# Reshaping a minibinder against a glycosyltransferase

The starting design is a helical minibinder of 65 residues that rests its first two helices, and the loop between them, on a glycosyltransferase from Alphaproteobacteria. Every structure and binding outcome here is predicted by computation, not measured.

Target sequence: MQRTLVIMVKEPHPGRVKTRLGRDIGMVGAAWWFRHQTRSLIRRLRDPRWQVVLAVSPDREGVLSRVWPADLPRAPQGRGDLGDRMGRMLRDAPKGPVCLIGADIPGITKAHIAGAFKALGPAQMVFGPAPDGGYWLVGAQRYGALPRGLFCDVRWSTEHALADTLASIPGCRVTLLEPLRDVDTVADLHG

Starting binder: MSEEEEEREVREFLEIFLRHVQNLWSRRWLVDTGRELGREMGYPSKRILELILAMVDEWVRRRRR

Predicted structure:
């Protein structure tokens, strides 16, 4: 049974990634930092225990991009809000358990990913909470179909995102993992 | 841009796309995703759809090594 780790990545254009950080160190520098950290994260999380897949954005540019390792499979994220894009990845991923993460959390380790897949043994879904009320990881065991209401009525980009997501799957057995946070400012780089 | 040049562009893109998605995805997913990408490139014509279907079918038949 193949485990799949989907890493959602974004073309690192100045002014379109890490713009709060860009205001502190310049938009070109923030984009370079984001590019470097994303490549480092991808390299760090490659492991024989799972297949890494890059969910790219924008769709066409990401498929053609030379920024990411050429030997990893890619899939376009597609249209819609974050729930649409994540739901598509969770639904359409190769057969087996799937975990999906964002790319701007440099603290994610193989141990975090292995722990997520281990929790999917007894749990139908897992979430890695973020302190801002969102989540850094979502995973699904996928013995059956995903819960029908998953991601319905979620207030994205708010402190309510995780709670709303959990409310969208009321009968689902869920495990919450260790909280982790992203890097968004110069202070985050130092501490 | 001529229809022949547009068709060549789509074919080149689909070759890169299929190479990057590898053999992990279902035929249905490949066709649906390829069609959406073709639409985003501005090539929704019947001929481009036929090209997408033909390339996906050939890819599935050949199986990744």
């Amino acid at each position: 049974m193949q485990r799949t780790l989907v890493i959602m990545v974004k073309e690192p254009h100045p002014g379109r990634v890490k713009t709060r950080l860009g205001r502190d160190i310049g938009m070109v520098g923030a984009a370079w930092w984001f590019r470097h950290q994303t490549r480092s994260l991808i390299r760090r999380l490659r492991d024989p225990r799972w297949q890494v897949v890059l969910a790219v954005s924008p769709d066409r540019e990401g498929v053609l991009s030379r920024v990411w390792p050429a030997d990893l499979p890619r899939a376009p994220q597609g249209r819609g809000d974050l729930g649409d894009r994540m739901g598509r990845m969770l639904r359409d991923a190769p057969k087996g358990p799937v975990c999906l993460i964002g790319a701007d959390i440099p603290g994610i380790t193989k141990a975090h990913i292995a722990g997520a897949f281990k929790a999917l043994g007894p749990a139908q879904m897992v979430f890695g909470p973020a302190p801002d009320g969102g989540y850094w990881l979502v995973g699904a065991q996928r013995y059956g179909a995903l819960p029908r209401g998953l991601f319905c009525d979620v207030r994205w980009s708010t402190e309510h995102a995780l709670a709303d997501t959990l409310a969208s799957i009321p009968g689902c057995r869920v495990t919450l993992l260790e909280p982790l946070r992203d890097v968004d400012t110069v202070a985050d780089l130092h501490g | 841009m001529s229809e022949e040049e547009e068709e060549r562009e789509v074919r080149e893109f689909l070759e890169i796309f299929l190479r990057h998605v590898q053999n992990l995805w279902s035929r249905r997913w490949l066709v649906d995703t390829g069609r959406e990408l073709g639409r985003e490139m501005g090539y929704p014509s019947k001929r481009i759809l036929e090209l997408i279907l033909a390339m996906v079918d050939e890819w599935v038949r050949r199986r990744r090594r």

On binder helix 1, Phe13, Ile16 and Phe17 cover a patch formed by target Arg60, Val63, Leu64 and Pro76. Binder His20 and Gln22 hydrogen-bond to the target's backbone, while Leu24 and Trp25 add packing from the loop. Binder helix 2 runs across target Pro76 toward target Asp59 and Arg60.

Each variant carries one or two swaps and is compared with the parent, meaning the best design so far.

## 1. Phe13Lys and Ile16Met

Together, Phe13Lys and Ile16Met are predicted to hurt binding badly. In the parent, Phe13 lies against target Arg60, Val63 and Leu64, and Ile16 touches that same leucine. The variant has no reliable placement. Lysine may be unwelcome on a greasy patch beside an arginine, although either swap could be responsible.

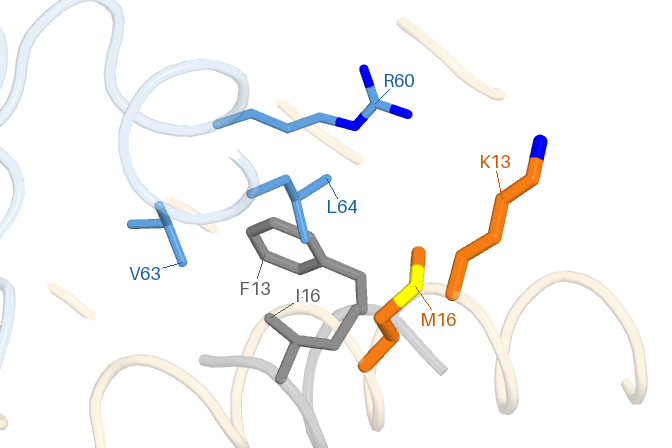
Phe13Lys and Ile16Met beside target Arg60, Val63 and Leu64, with old side chains in gray, new ones in orange and target residues in blue. Each close-up shows one of several predicted models, with close polar atoms joined by dashes; the text counts only contacts that most of the models share.

## 2. Leu24Met and Trp25Arg

Once Leu24Met and Trp25Arg are in the sequence, predicted affinity is much lower. The parent's Leu24 meets target Gln51 and Pro73, while its Trp25 spreads over target Ala75, Asp92, Ala93 and Pro94. No dependable pose remains. Arginine could in principle pair with the aspartate, but probably replaces the broad ring poorly; methionine's share is unknown.

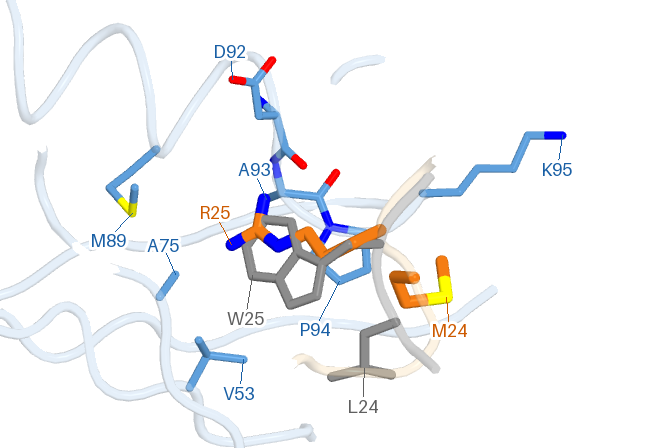
Leu24Met and Trp25Arg laid onto the parent's pose, near target Ala75, Asp92, Ala93 and Pro94.

## 3. Gln22Phe

The Gln22Phe variant is expected to bind less tightly than the parent. Binder Gln22 hydrogen-bonds to the backbone of target Asp71 and leans on target Pro73. A phenyl ring cannot make that bond, which may be why the binder's position becomes uncertain.

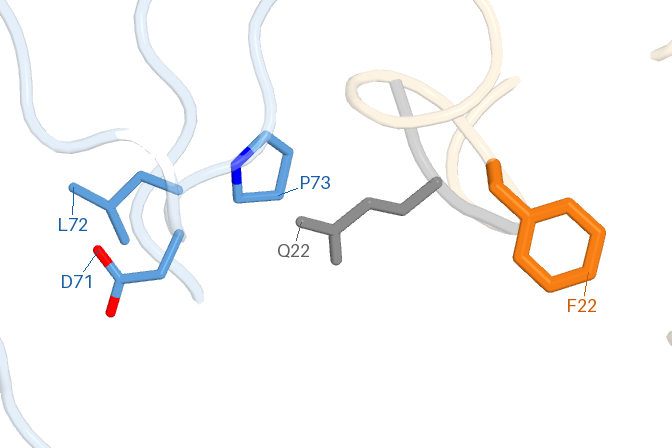
Gln22Phe beside target Asp71, Leu72 and Pro73.

## 4. His20Leu and Gln22Leu

Modelled together, His20Leu and Gln22Leu come out far behind the parent. Binder His20 rests against target Arg74, and their backbones share a hydrogen bond. Leucine could keep a backbone bond at position 20, but cannot reproduce the glutamine's link to target Asp71. The variant docks unconvincingly, and the two effects cannot be separated.

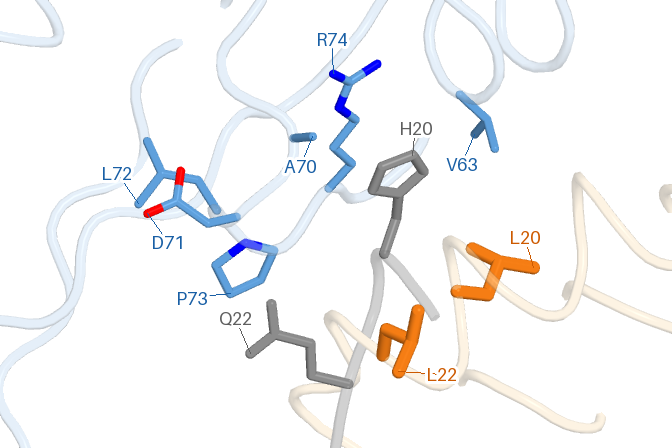
His20Leu and Gln22Leu along target Asp71, Leu72, Pro73 and Arg74.

## 5. Glu36Asp and Leu37His

With Glu36Asp and Leu37His, the design is a much weaker predicted binder. In the parent, Glu36 forms a salt bridge with target Arg79, and Leu37 sits against target Asp59 and Pro76. No clear binding mode emerges for the variant. Aspartate keeps the charge but shortens the reach, and histidine makes a packing position polar, so both may contribute.

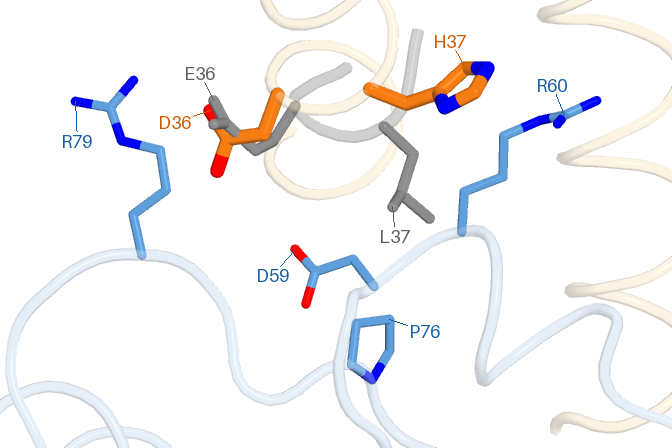
Glu36Asp and Leu37His near target Asp59, Arg60, Pro76 and Arg79.

## 6. His20Asp and Trp25Arg

When introduced together, His20Asp and Trp25Arg severely impair modelled binding. They replace the rings that meet target Arg74 and the patch around target Ala93, and the pose becomes unreliable. Both variants containing Trp25Arg have fared poorly, which casts suspicion on that swap without isolating it.

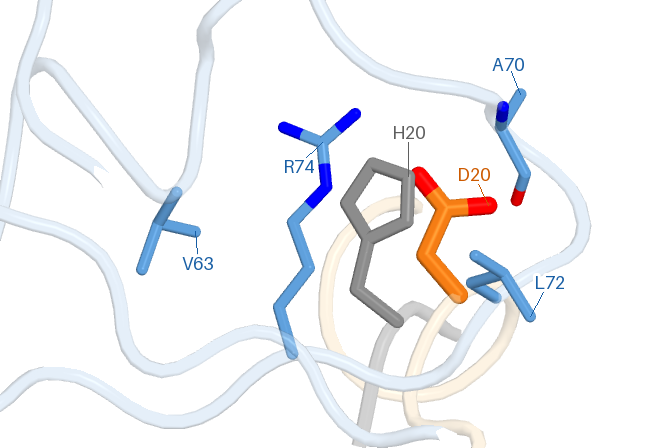
His20Asp laid onto the parent's pose, near target Val63, Ala70, Leu72 and Arg74.

## 7. Leu24His

Evaluated alone, Leu24His hurts predicted binding. Leucine gives the binder's loop a nonpolar contact with target Gln51 and Pro73, whereas the histidine variant cannot be placed with confidence. A flat, polar ring probably suits the proline's hydrocarbon surface less well.

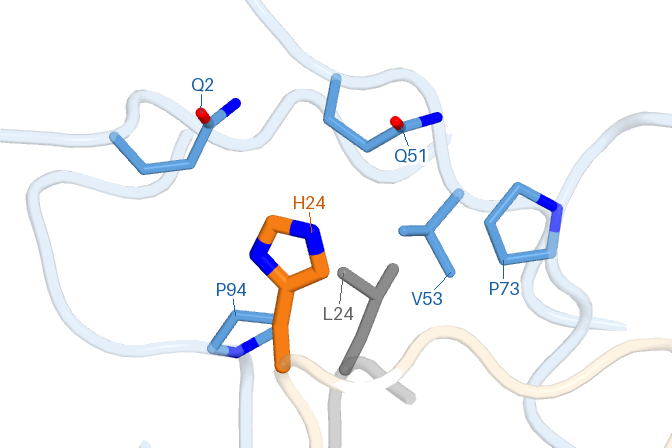
Leu24His among target Gln51, Val53, Pro73 and Pro94.

## 8. His20Gly

Once His20Gly is in the sequence, predicted affinity is much higher. The side chain's packing against target Arg74 disappears, but the hydrogen bond between their backbones survives. Glycine may relieve crowding, or let the end of helix 1 adopt a more comfortable backbone shape. A side chain that touches the target is therefore not necessarily helping. This variant becomes the parent.

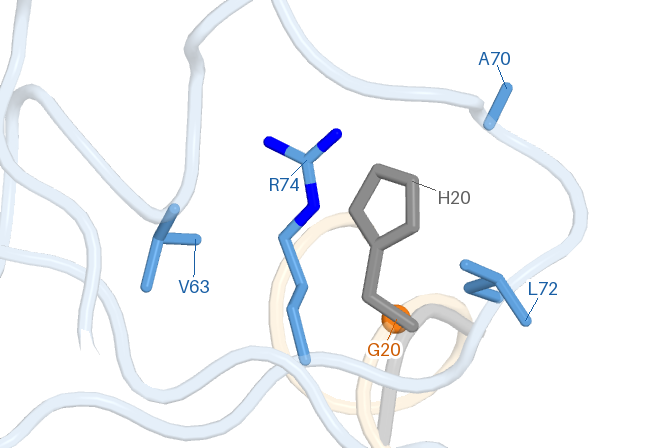
His20Gly beside target Val63, Ala70, Leu72 and Arg74.

## 9. Val21Asn

The Val21Asn variant is expected to bind far less tightly than its new parent. Binder Val21 only grazes target Pro73 and Arg74, yet asparagine leaves the design without a trustworthy pose. Such faint contacts do not explain so large a loss.

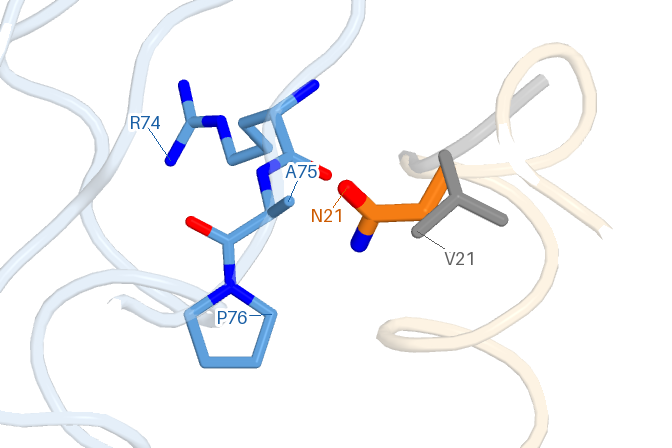
Val21Asn laid onto the parent's pose, near target Arg74, Ala75 and Pro76.

## 10. Phe13Leu and Arg39Asp

In the predictions, Phe13Leu with Arg39Asp finishes far behind the parent. Binder Phe13 covers target Arg60, Val63 and Leu64, while binder Arg39 has no lasting contact with the target. The variant's docking is unresolved. Leucine may fill the patch incompletely, but aspartate, a poor helix former, could also unsettle helix 2.

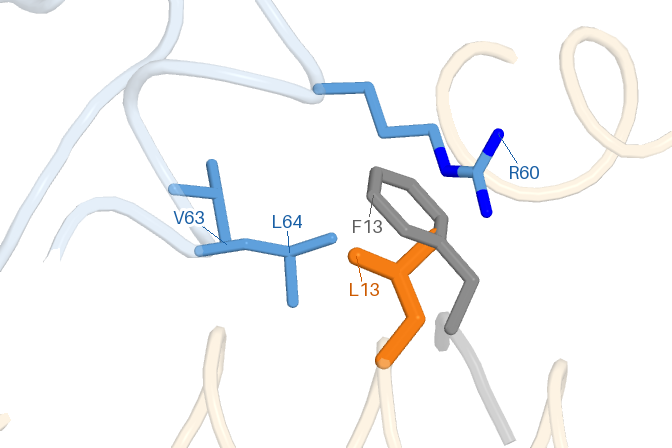
Phe13Leu beside target Arg60, Val63 and Leu64.

## 11. Glu40Gln and Leu53Glu

With Glu40Gln and Leu53Glu, the design is a stronger predicted binder. The parent's Glu40 presses against target Asp59, bringing two negative charges together. Glutamine keeps the packing, drops the charge and hydrogen-bonds to that aspartate. Binder position 53, on helix 3, makes no steady target contact before or after. Relief of repulsion is a plausible explanation, although neither swap is tested alone. Both carry forward into the new parent.

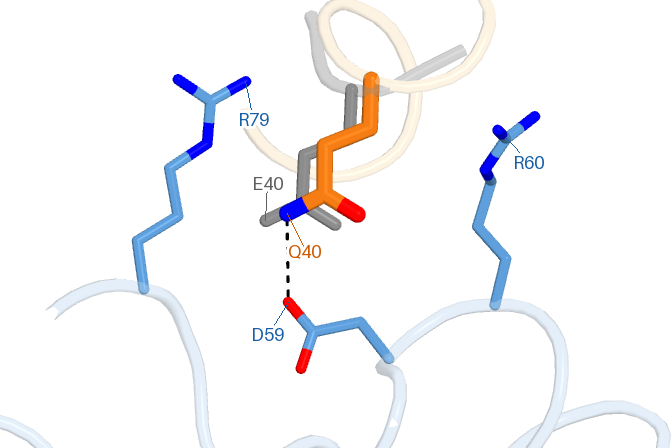
Glu40Gln near target Asp59, Arg60 and Arg79.

## 12. Phe17Tyr

When introduced into this parent, Phe17Tyr sharply impairs computed binding. Binder Phe17 nestles against target Val63 and Pro76, and the tyrosine variant finds no convincing fit. The only addition is a hydroxyl, which suggests that this nonpolar site lacks either room or a hydrogen-bond partner for it.

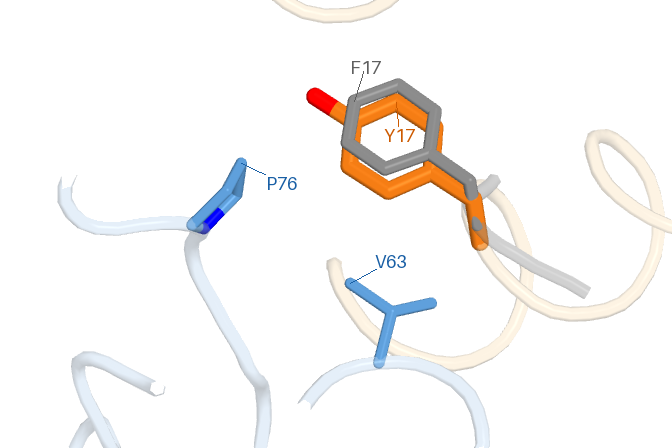
Phe17Tyr beside target Val63 and Pro76.

## 13. Trp25Phe and Trp29Ala

Evaluated as a pair, Trp25Phe and Trp29Ala greatly hurt predicted binding. At binder position 25, phenylalanine keeps target Ala75 and Asp92 and gains Val53, but loses Ala93 and Pro94. At position 29, alanine still touches target Asp92 but no longer reaches Ala75. Shrinking both tryptophans probably buries less surface, though their individual costs are unknown.

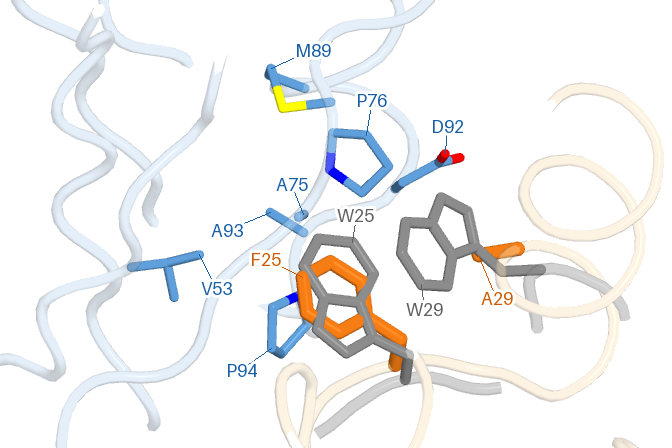
Trp25Phe and Trp29Ala near target Val53, Ala75, Asp92, Ala93 and Pro94.

## 14. Glu3Pro

With Glu3Pro in the sequence, predicted affinity is essentially unchanged. Neither residue makes a persistent contact with the target. Proline usually disrupts helices, but is often tolerated in the first turn, as it seems to be here. The swap is not kept.

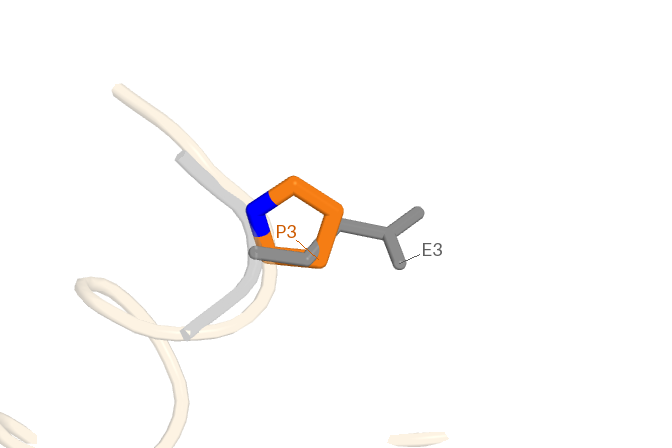
Glu3Pro on the binder, with no target residue close enough to draw.

## 15. Phe17Trp

The Phe17Trp variant is expected to bind much less tightly than the parent. Phenylalanine's fit against target Val63 and Pro76 again gives way to an uncertain pose. Tyrosine and tryptophan both add bulk and a polar group, so the site appears to prefer a smaller, purely hydrocarbon ring.

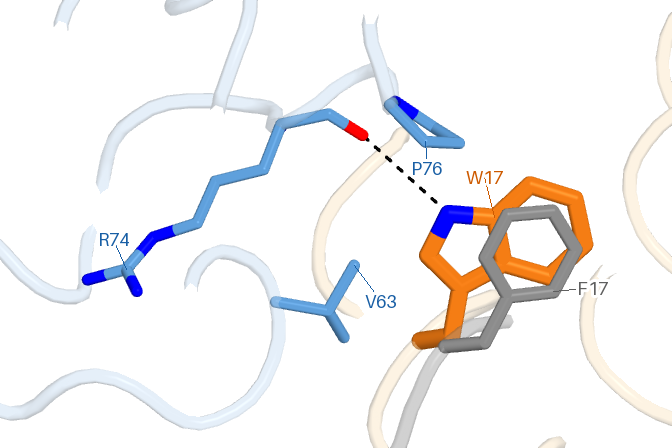
Phe17Trp beside target Val63, Arg74 and Pro76.

## 16. Val21Ser

When modelled, Val21Ser comes out about level with the parent. Serine, like valine, only brushes target Pro73 and Arg74. Elsewhere, binder Trp29 picks up a contact with target Pro76, without evident benefit. Since serine is tolerated, polarity alone is unlikely to explain the earlier asparagine result. The parent keeps its valine.

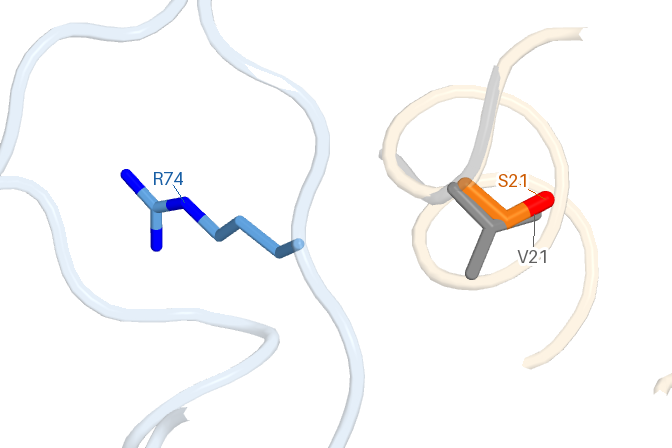
Val21Ser near target Arg74.

## 17. Gln22Arg

As a variant of the parent, Gln22Arg is a far weaker predicted binder. Arginine retains both the hydrogen bond to the backbone of target Asp71 and the packing against target Pro73, and binder Leu24 even gains a contact with target Pro94. The contacts do not account for the loss, a reminder that preserving them is no guarantee.

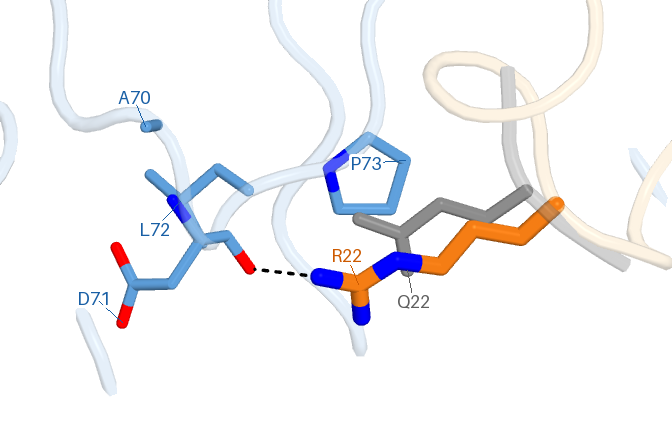
Gln22Arg beside target Ala70, Asp71, Leu72 and Pro73.

## 18. Gln40Ser

Introducing Gln40Ser strongly impairs predicted binding. Binder Gln40 touches and hydrogen-bonds to target Asp59, whereas serine holds no steady contact, presumably because it is too short. Both are neutral, so avoiding a negative charge here seems insufficient: the side chain also needs to reach its partner.

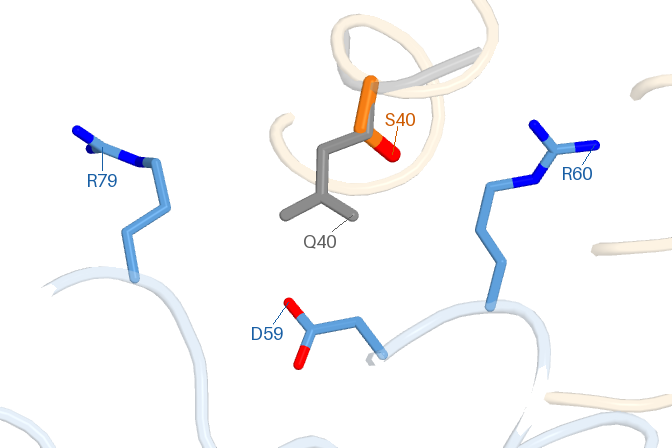
Gln40Ser near target Asp59, Arg60 and Arg79.

## The resulting design

The best design is variant 11, which carries His20Gly, Glu40Gln and Leu53Glu. It is predicted to bind far better than the starting design, and its interface is modelled with confidence.

Final binder: MSEEEEEREVREFLEIFLRGVQNLWSRRWLVDTGRELGRQMGYPSKRILELIEAMVDEWVRRRRR

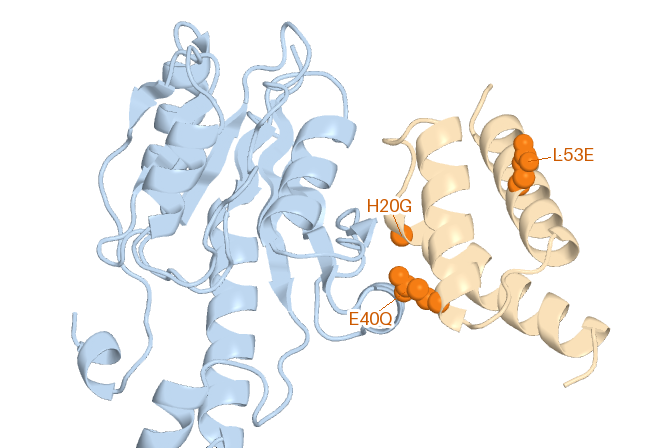
The whole final complex, with the target in pale blue, the binder in pale orange and side chains that differ from the start as orange spheres.

## What this target wants from a binder

The predictions favor a closely fitted hydrophobic face. Binder Phe13, Ile16 and Phe17 cover the region around target Val63 and Leu64, with phenylalanine preferred over larger aromatics at position 17. Binder Leu24 supplies nonpolar packing at target Pro73, and binder Trp25 and Trp29 lay broad rings over target Ala75 and Asp92. On helix 2, Thr33 and Leu37 meet target Pro76, binder Met41 meets target Arg60, and binder Glu36 pairs with target Arg79. Of these binder positions, only 17 and 24 are tested singly, and 33 and 41 are never varied.

Around that face, the predictions favor glycine at binder position 20, bonded backbone to backbone with target Arg74, and glutamines at 22 and 40, which offer neutral hydrogen bonds to the backbone of target Asp71 and to target Asp59. They argue against shrinking or charging the aromatic anchors, placing asparagine at 21, trading Gln22 for a hydrophobic residue or arginine, and facing target Asp59 with a side chain that is too short or, probably, one that is acidic.